Designing a minibinder against a Panacea domain-containing protein

The target was a Panacea domain-containing protein from Staphylococcaceae, possibly a single domain of it.

Target sequence: MAKAELIAKYLIKRAREYNISDVSPLKLQKLLYLAYEEFVKVHRRPLFNGDFEVWRHGPVVRNIYDEYKVFGSEVISLDTSVKESELTKDTKEIVNKVINEHGHKSAWDLVDETHRKDGPWYIKMERGESIIEFDDIKKVVEK

The starting binder was a helical protein of 64 residues: MSKELREFYEKYLDESSPELKKLFKEVKEKEEKGELKLTDEELFEKFDEQFQKDLKKKKEKKKQ

In silico complex, binder last:
Amino acid sequence: MAKAELIAKYLIKRAREYNISDVSPLKLQKLLYLAYEEFVKVHRRPLFNGDFEVWRHGPVVRNIYDEYKVFGSEVISLDTSVKESELTKDTKEIVNKVINEHGHKSAWDLVDETHRKDGPWYIKMERGESIIEFDDIKKVVEK
Amino acid sequence: MSKELREFYEKYLDESSPELKKLFKEVKEKEEKGELKLTDEELFEKFDEQFQKDLKKKKEKKKQ
Repeated sequence: MAKAELIAKYLIKRAREYNISDVSPLKLQKLLYLAYEEFVKVHRRPLFNGDFEVWRHGPVVRNIYDEYKVFGSEVISLDTSVKESELTKDTKEIVNKVINEHGHKSAWDLVDETHRKDGPWYIKMERGESIIEFDDIKKVVEK
Repeated sequence: MSKELREFYEKYLDESSPELKKLFKEVKEKEEKGELKLTDEELFEKFDEQFQKDLKKKKEKKKQ
């Protein structure tokens, strides 16, 4: 199981290869969440080890926030190498699918999608709960 | 504040806590007076700080 950090770097790299030039820290978090959600929908297991926090602007992986927050609301410009051999075919296929389906959308459009009333973020937020776990996502996507 | 950030908060305002509604109103009033000195990133963090307080309140009320 790849770490969230490696998957985030792959998302940035692949988005650039798809000519998507507006990946900010906020957009990265939303694409990462949508990739996780799609992976659970298709493969019924976690994309990476770790949980999402419930933030005003949708689900957030804390260590990814800490790594990229230096860019604020700007486009992430850091060049990073990606050891793609450490990523499974299943992971790469889901990331590519999510970028193809969602990568053209603005960060704010993606936030709106994570705020849907039948989604895990909304359910946890309404309960005053601060963490979205694998099982929370699995219950929603199995419907 | 940027148009996109304002539109986001306006879209979800009715579902927001009274404290978040008050915070947004205060920010808008300062902006209208030309007195808003916070960047979008600072506003982003300020709103999330209040949102986290609101989550704690919801959690505590459910225990009662």

The site combined a target loop, V54 to H57, with a helical surface bearing W108, D112 and H115 and a patch around W121 to G128. Binder helix 1 lay against W108 and the loop, while helix 3 ran along the loop toward G128. All structures and binding outcomes here were computed, not measured. Each mutant was made from the baseline, the best design up to that point, and every change refers to a binder residue.

1. The K46L, D48N mutant was predicted to bind better than the starting design. Position 46 made no steady target contact with either side chain. N48, like D48, rested on target W55 and hydrogen-bonded to the R56 backbone. Removing a charge while keeping that bond may have helped, but the contacts did not explain the gain. Both changes were carried into the new baseline.

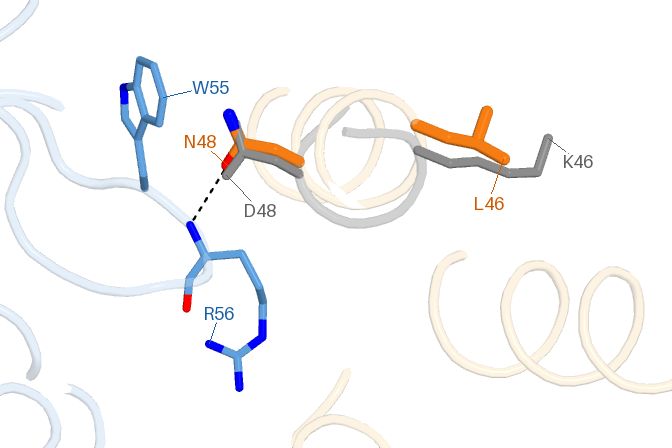
D48N and K46L near target W55 and R56, with old side chains gray, new ones orange and target residues blue. In every panel, a dashed line is a polar contact in that particular model; some don't hold up in repeat predictions, and the text doesn't count them.

2. With Y9S, E41M, F51Y and K58Y, the modelled complex seemed far more loosely bound, and no reliable pose emerged. In the baseline, Y9 hydrogen-bonded to target H57, E41 hydrogen-bonded to target Y65, and K58 formed a salt bridge with target E126. F51 nestled among target V54, W55, R56, W121 and M125. Any of the changes could have been responsible.

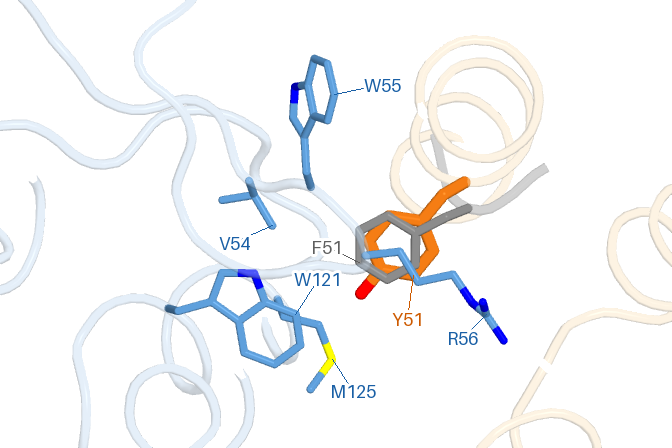
F51Y with target V54, W55, R56, W121 and M125.

3. The L20W, E45I, N48W, K62Q mutant was a weaker predicted binder than the baseline. W48 still lay on target W55 but lost the bond to the R56 backbone. I45 gave up a hydrogen bond to target Y65, and W20 found no steady partner. Q62 added a bond to the target E126 backbone, which apparently did not compensate.

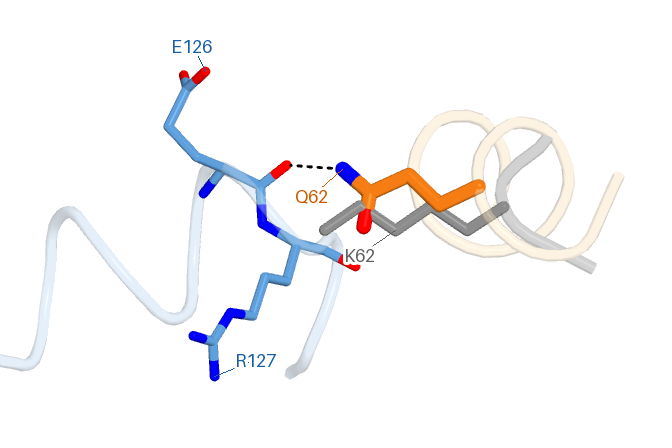
K62Q with target E126 and R127.

4. Predicted binding was impaired in the E4L, Y9F mutant. Position 4 moved from target W108 to S73. F9, lacking the hydroxyl of tyrosine, lost the hydrogen bond to target H57 and all steady contact. Farther away, binder F51 left target W121 and M125, suggesting that the whole binder had shifted.

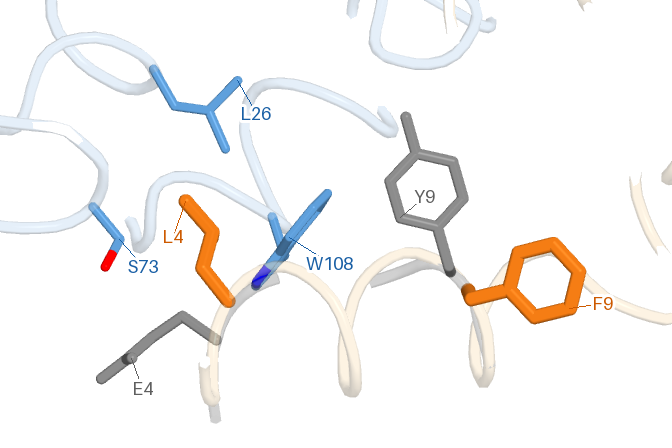
E4L and Y9F with target L26, S73 and W108, the old binder laid onto the new pose.

5. Relative to the baseline, E4A, F8L, F44Y and L55I made the predicted interaction much weaker. A4 lost target W108. L8 reached target L26 and kept H57, but left R56, W108 and V111. Y44 traded target H57 for Y65, and I55 traded M125 and G128 for S130. Binder F51 again lost target W121 and M125, so even chemically modest changes could accompany broad repacking.

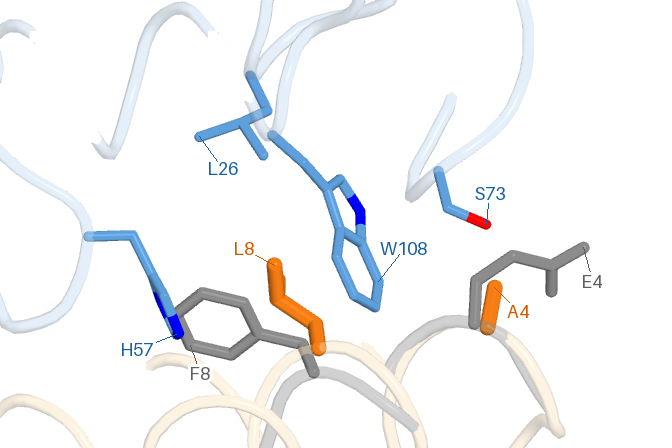
F8L and E4A with target L26, H57, S73 and W108, the old binder laid onto the new pose.

6. The Y9W, Q52F, L55T, K62S mutant was expected to bind far worse. W9 covered target R56 and H57 without the hydrogen bond. F52 lay on target W55 but could not replace the bond from Q52 to the V54 backbone. The smaller T55 kept only target G128, and S62 lost R127. The added rings seemed a poor exchange for hydrogen bonds and nonpolar contact with target M125.

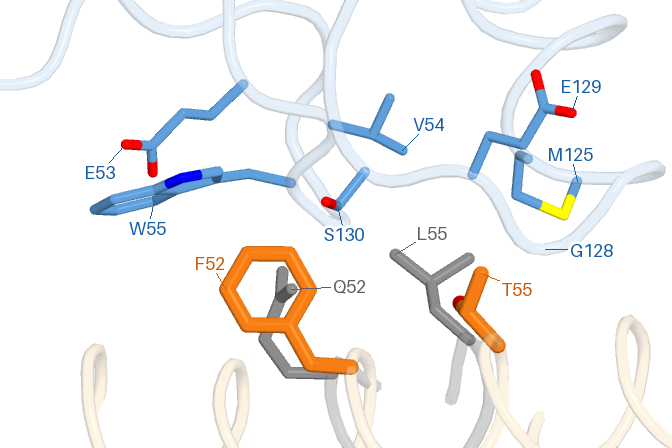
L55T and Q52F with target E53, V54, W55, M125, G128, E129 and S130.

7. With L55V and K58L, the complex seemed much more loosely bound in the prediction. V55 kept target M125 and G128 and gained E129, but no longer touched V54. L58 met target M125 at the price of the E126 salt bridge. Binder Y9 also lost its bond to target H57, so these helix 3 changes may have unsettled helix 1.

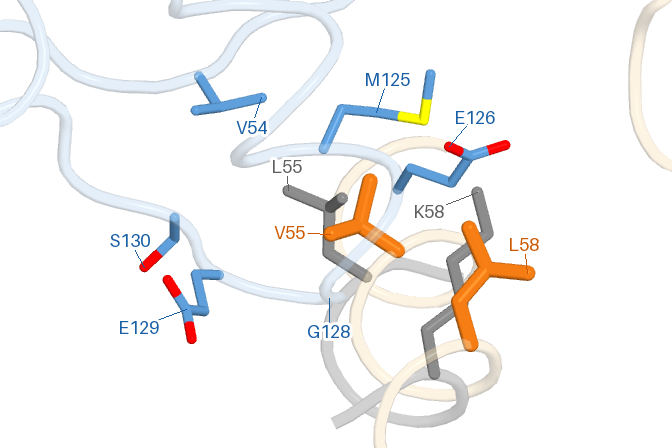
L55V and K58L with target V54, M125, E126, G128, E129 and S130.

8. The L20E, E41I, N48M, Q52Y mutant was a far weaker predicted binder. E20 gained a salt bridge with target R56, Y52 hydrogen-bonded to target E53 and W55, and I41 exchanged a bond to target Y65 for contact with K69. However, positions 48 and 52 lost their bonds to the target R56 and V54 backbones, and binder F8 and Y9 left R56. The new polar contacts apparently could not replace the original hold on the loop.

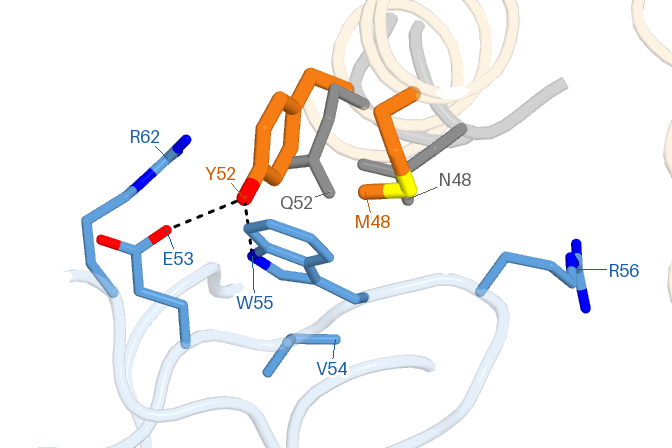
Q52Y and N48M with target E53, V54, W55, R56 and R62.

9. Computed binding was severely impaired in the K11P, Q52D, K58L, K62S mutant, which had no dependable pose. The changes removed the lysines that paired with target D112 and E126 and shortened the side chain that bonded to the target V54 backbone. Proline, which lacks a backbone NH, may also have distorted helix 1.

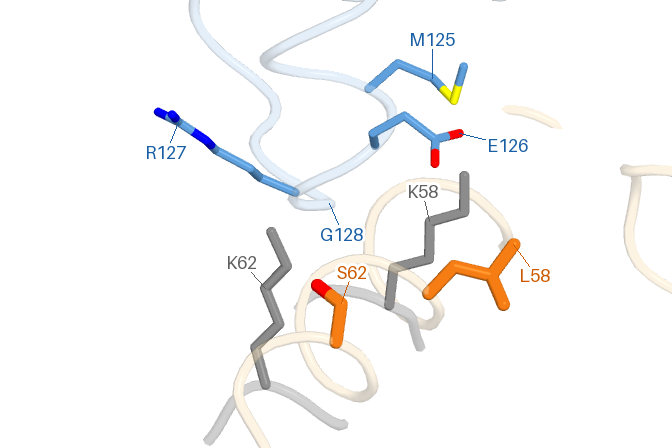
K58L and K62S with target M125, E126, R127 and G128, the mutant laid onto the baseline pose.

10. L5F, F44I, F51M and K58Y made the predicted interaction much weaker than the baseline's. F5 added target H57 to its W108 contact, I44 kept W55 and H57, and M51 lost only V54. Y58 replaced the salt bridge to target E126 with a backbone hydrogen bond, while binder N48 lost its bond to target R56. Touching mostly the same residues evidently did not ensure an equally good fit.

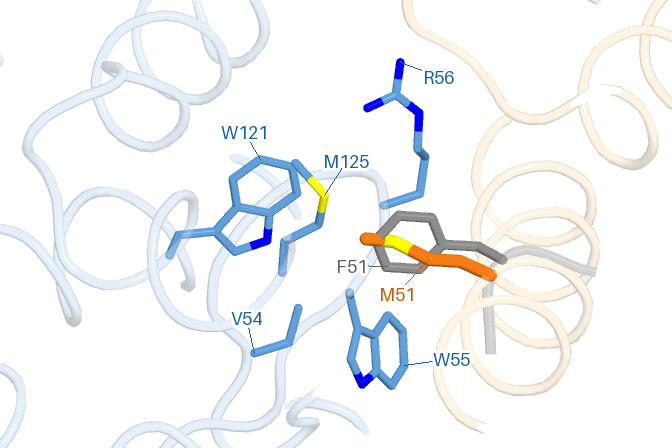
F51M with target V54, W55, R56, W121 and M125.

11. The E4I, F8S mutant was predicted to bind far worse, and its placement was uncertain. E4 had rested on target W108, and F8 had spanned target R56, H57, W108 and V111. Serine was perhaps too short to bridge loop and helix, although its effect could not be separated from that of E4I.

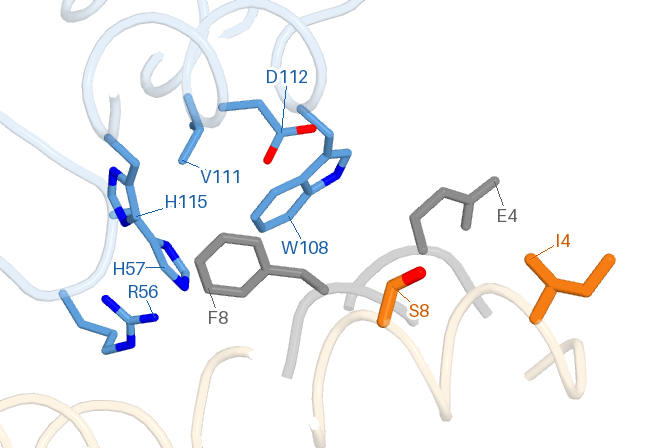
F8S and E4I with target R56, H57, W108, V111, D112 and H115, the mutant laid onto the baseline pose.

12. With F44E and K58R, the modelled complex seemed more loosely bound. R58 preserved the salt bridge to target E126 and added contact with M125. E44 left target W55 and H57 and only grazed Y65, while binder Y9 and N48 lost their hydrogen bonds to the loop. Placing a charge beside the target's rings was the likelier problem, though it was not tested alone.

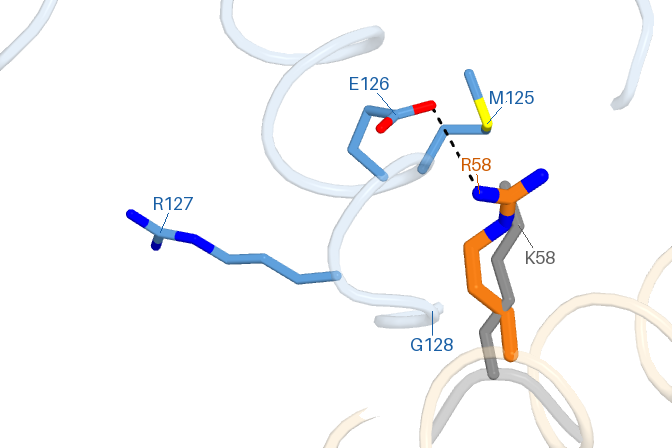
K58R with target M125, E126, R127 and G128.

13. The L5S, F51Q, K58N, K59W mutant was a much weaker predicted binder, with no trustworthy pose. Polar side chains replaced L5, which had lain on target W108, and F51, which had reached target W121 and M125. N58 could not form a salt bridge, and W59 added bulk where lysine had met target G128. Losing nonpolar packing on both helices was a plausible cause.

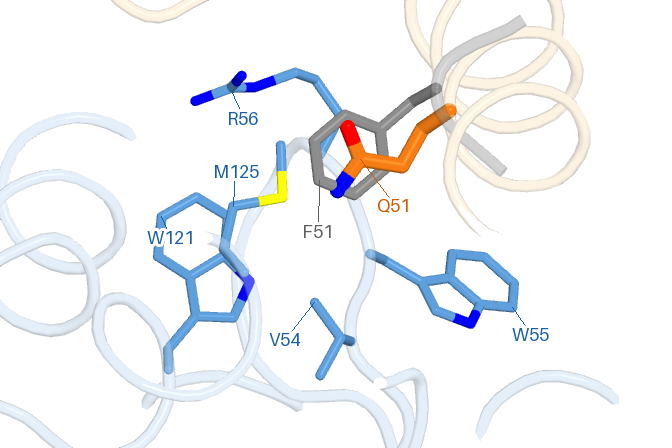
F51Q with target V54, W55, R56, W121 and M125.

14. Predicted binding was greatly impaired in the Y12R, E15Q, N48P, K58H mutant, and the binder could not be placed with confidence. Y12 had hydrogen-bonded to target D112 and touched H115, whereas E15 had only brushed target K117. Proline could not donate the hydrogen bond that N48 offered the target loop, and it may have bent helix 3.

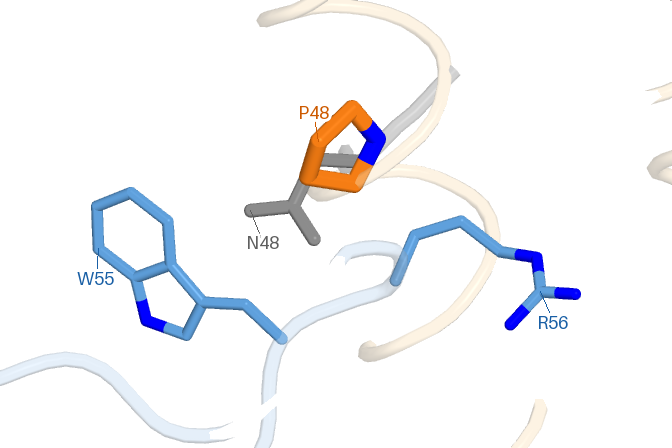
N48P with target W55 and R56, the mutant laid onto the baseline pose.

15. Relative to the baseline, F8Q, L20F, F44M and K63E made the predicted interaction stronger. Q8 gave up target H57 and V111 but stayed on W108 and hydrogen-bonded to both R56 and D112. An amide can both donate and accept hydrogen bonds, which probably suited this spot. F20 packed against target R56, which leucine had only grazed, and M44 kept H57 while exchanging W55 for W108. Position 63 made no steady contact. No single change could be credited, and all four entered the new baseline.

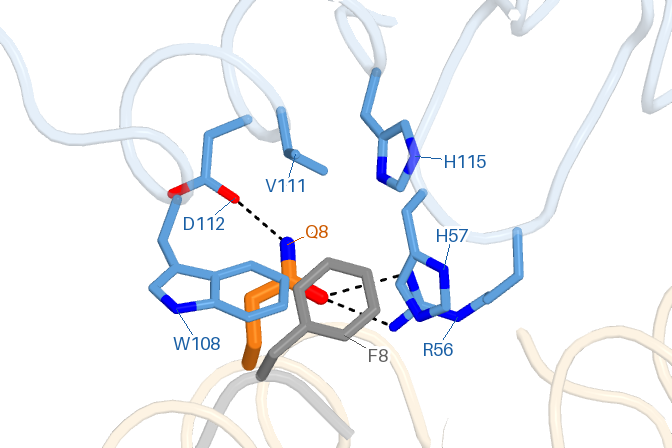
F8Q with target R56, H57, W108, V111, D112 and H115.

16. The N48S, F51Y mutant was expected to bind far worse than this baseline and gave no convincing pose. Serine may have been too short to reach the target R56 backbone. Tyrosine added a hydroxyl to a ring that had sat against target W121 and M125, where burying a polar group could be costly.

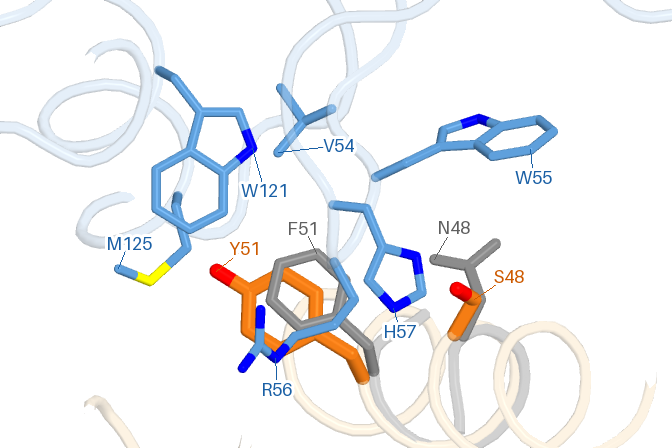
F51Y and N48S with target V54, W55, R56, H57, W121 and M125, the mutant laid onto the baseline pose.

17. With Q8I, F20L, E45L and F51Y, the predicted complex seemed far more loosely bound. I8 touched target L26, H57 and W108 but lost the hydrogen bonds to R56 and D112. L20 merely brushed target R56, while L45 gained packing on Y65. Y51 stayed on the target loop but lost W121 and M125, consistent with a hydroxyl fitting poorly there.

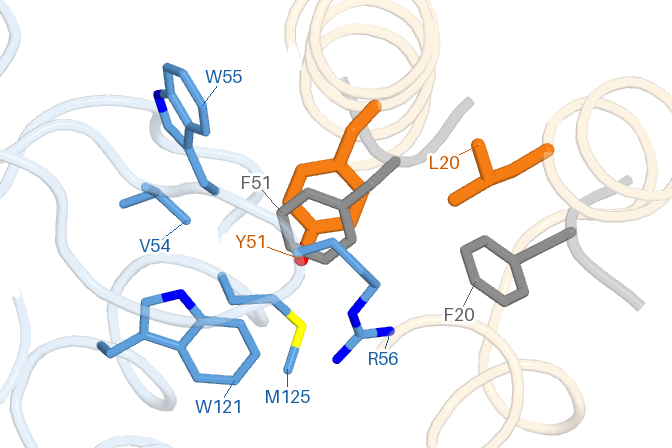
F51Y and F20L with target V54, W55, R56, W121 and M125.

The best design overall was mutant 15, carrying F8Q, L20F, F44M, K46L, D48N and K63E. Its interface was modelled with confidence, and it was predicted to bind far better than the start.

Final sequence: MSKELREQYEKYLDESSPEFKKLFKEVKEKEEKGELKLTDEELMELFNEQFQKDLKKKKEKKEQ

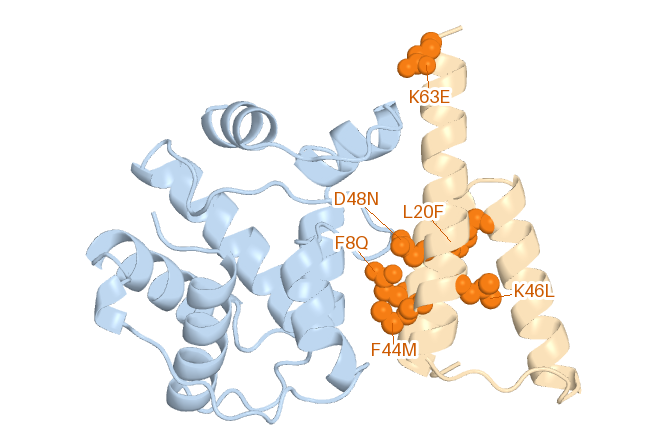
The final complex, with the target pale blue, the binder pale orange and side chains that differ from the start as orange spheres.

Because changes always came in groups, the preferences of single positions remained inferences. The predictions favored a binder that held the target's V54 to H57 loop with both helices. On helix 3, this meant phenylalanine at 51, reaching target W121 and M125, with leucine at 55 beside it. Amides at 48 and 52 bonded to the loop backbone, methionine at 44 lay against target H57 and W108, and a positive charge at 58 paired with target E126.

On helix 1, the predictions favored E4 and L5 against target W108, glutamine at 8 linking target R56 and D112, tyrosine at 9 bonding to target H57, and K11 and Y12 engaging target D112. Phenylalanine at 20 added cover for target R56 from helix 2. They disfavored mutants with prolines in the contact helices, polar side chains at 51, a negative charge at 44, or larger residues that sacrificed the backbone hydrogen bonds made by 48 and 52.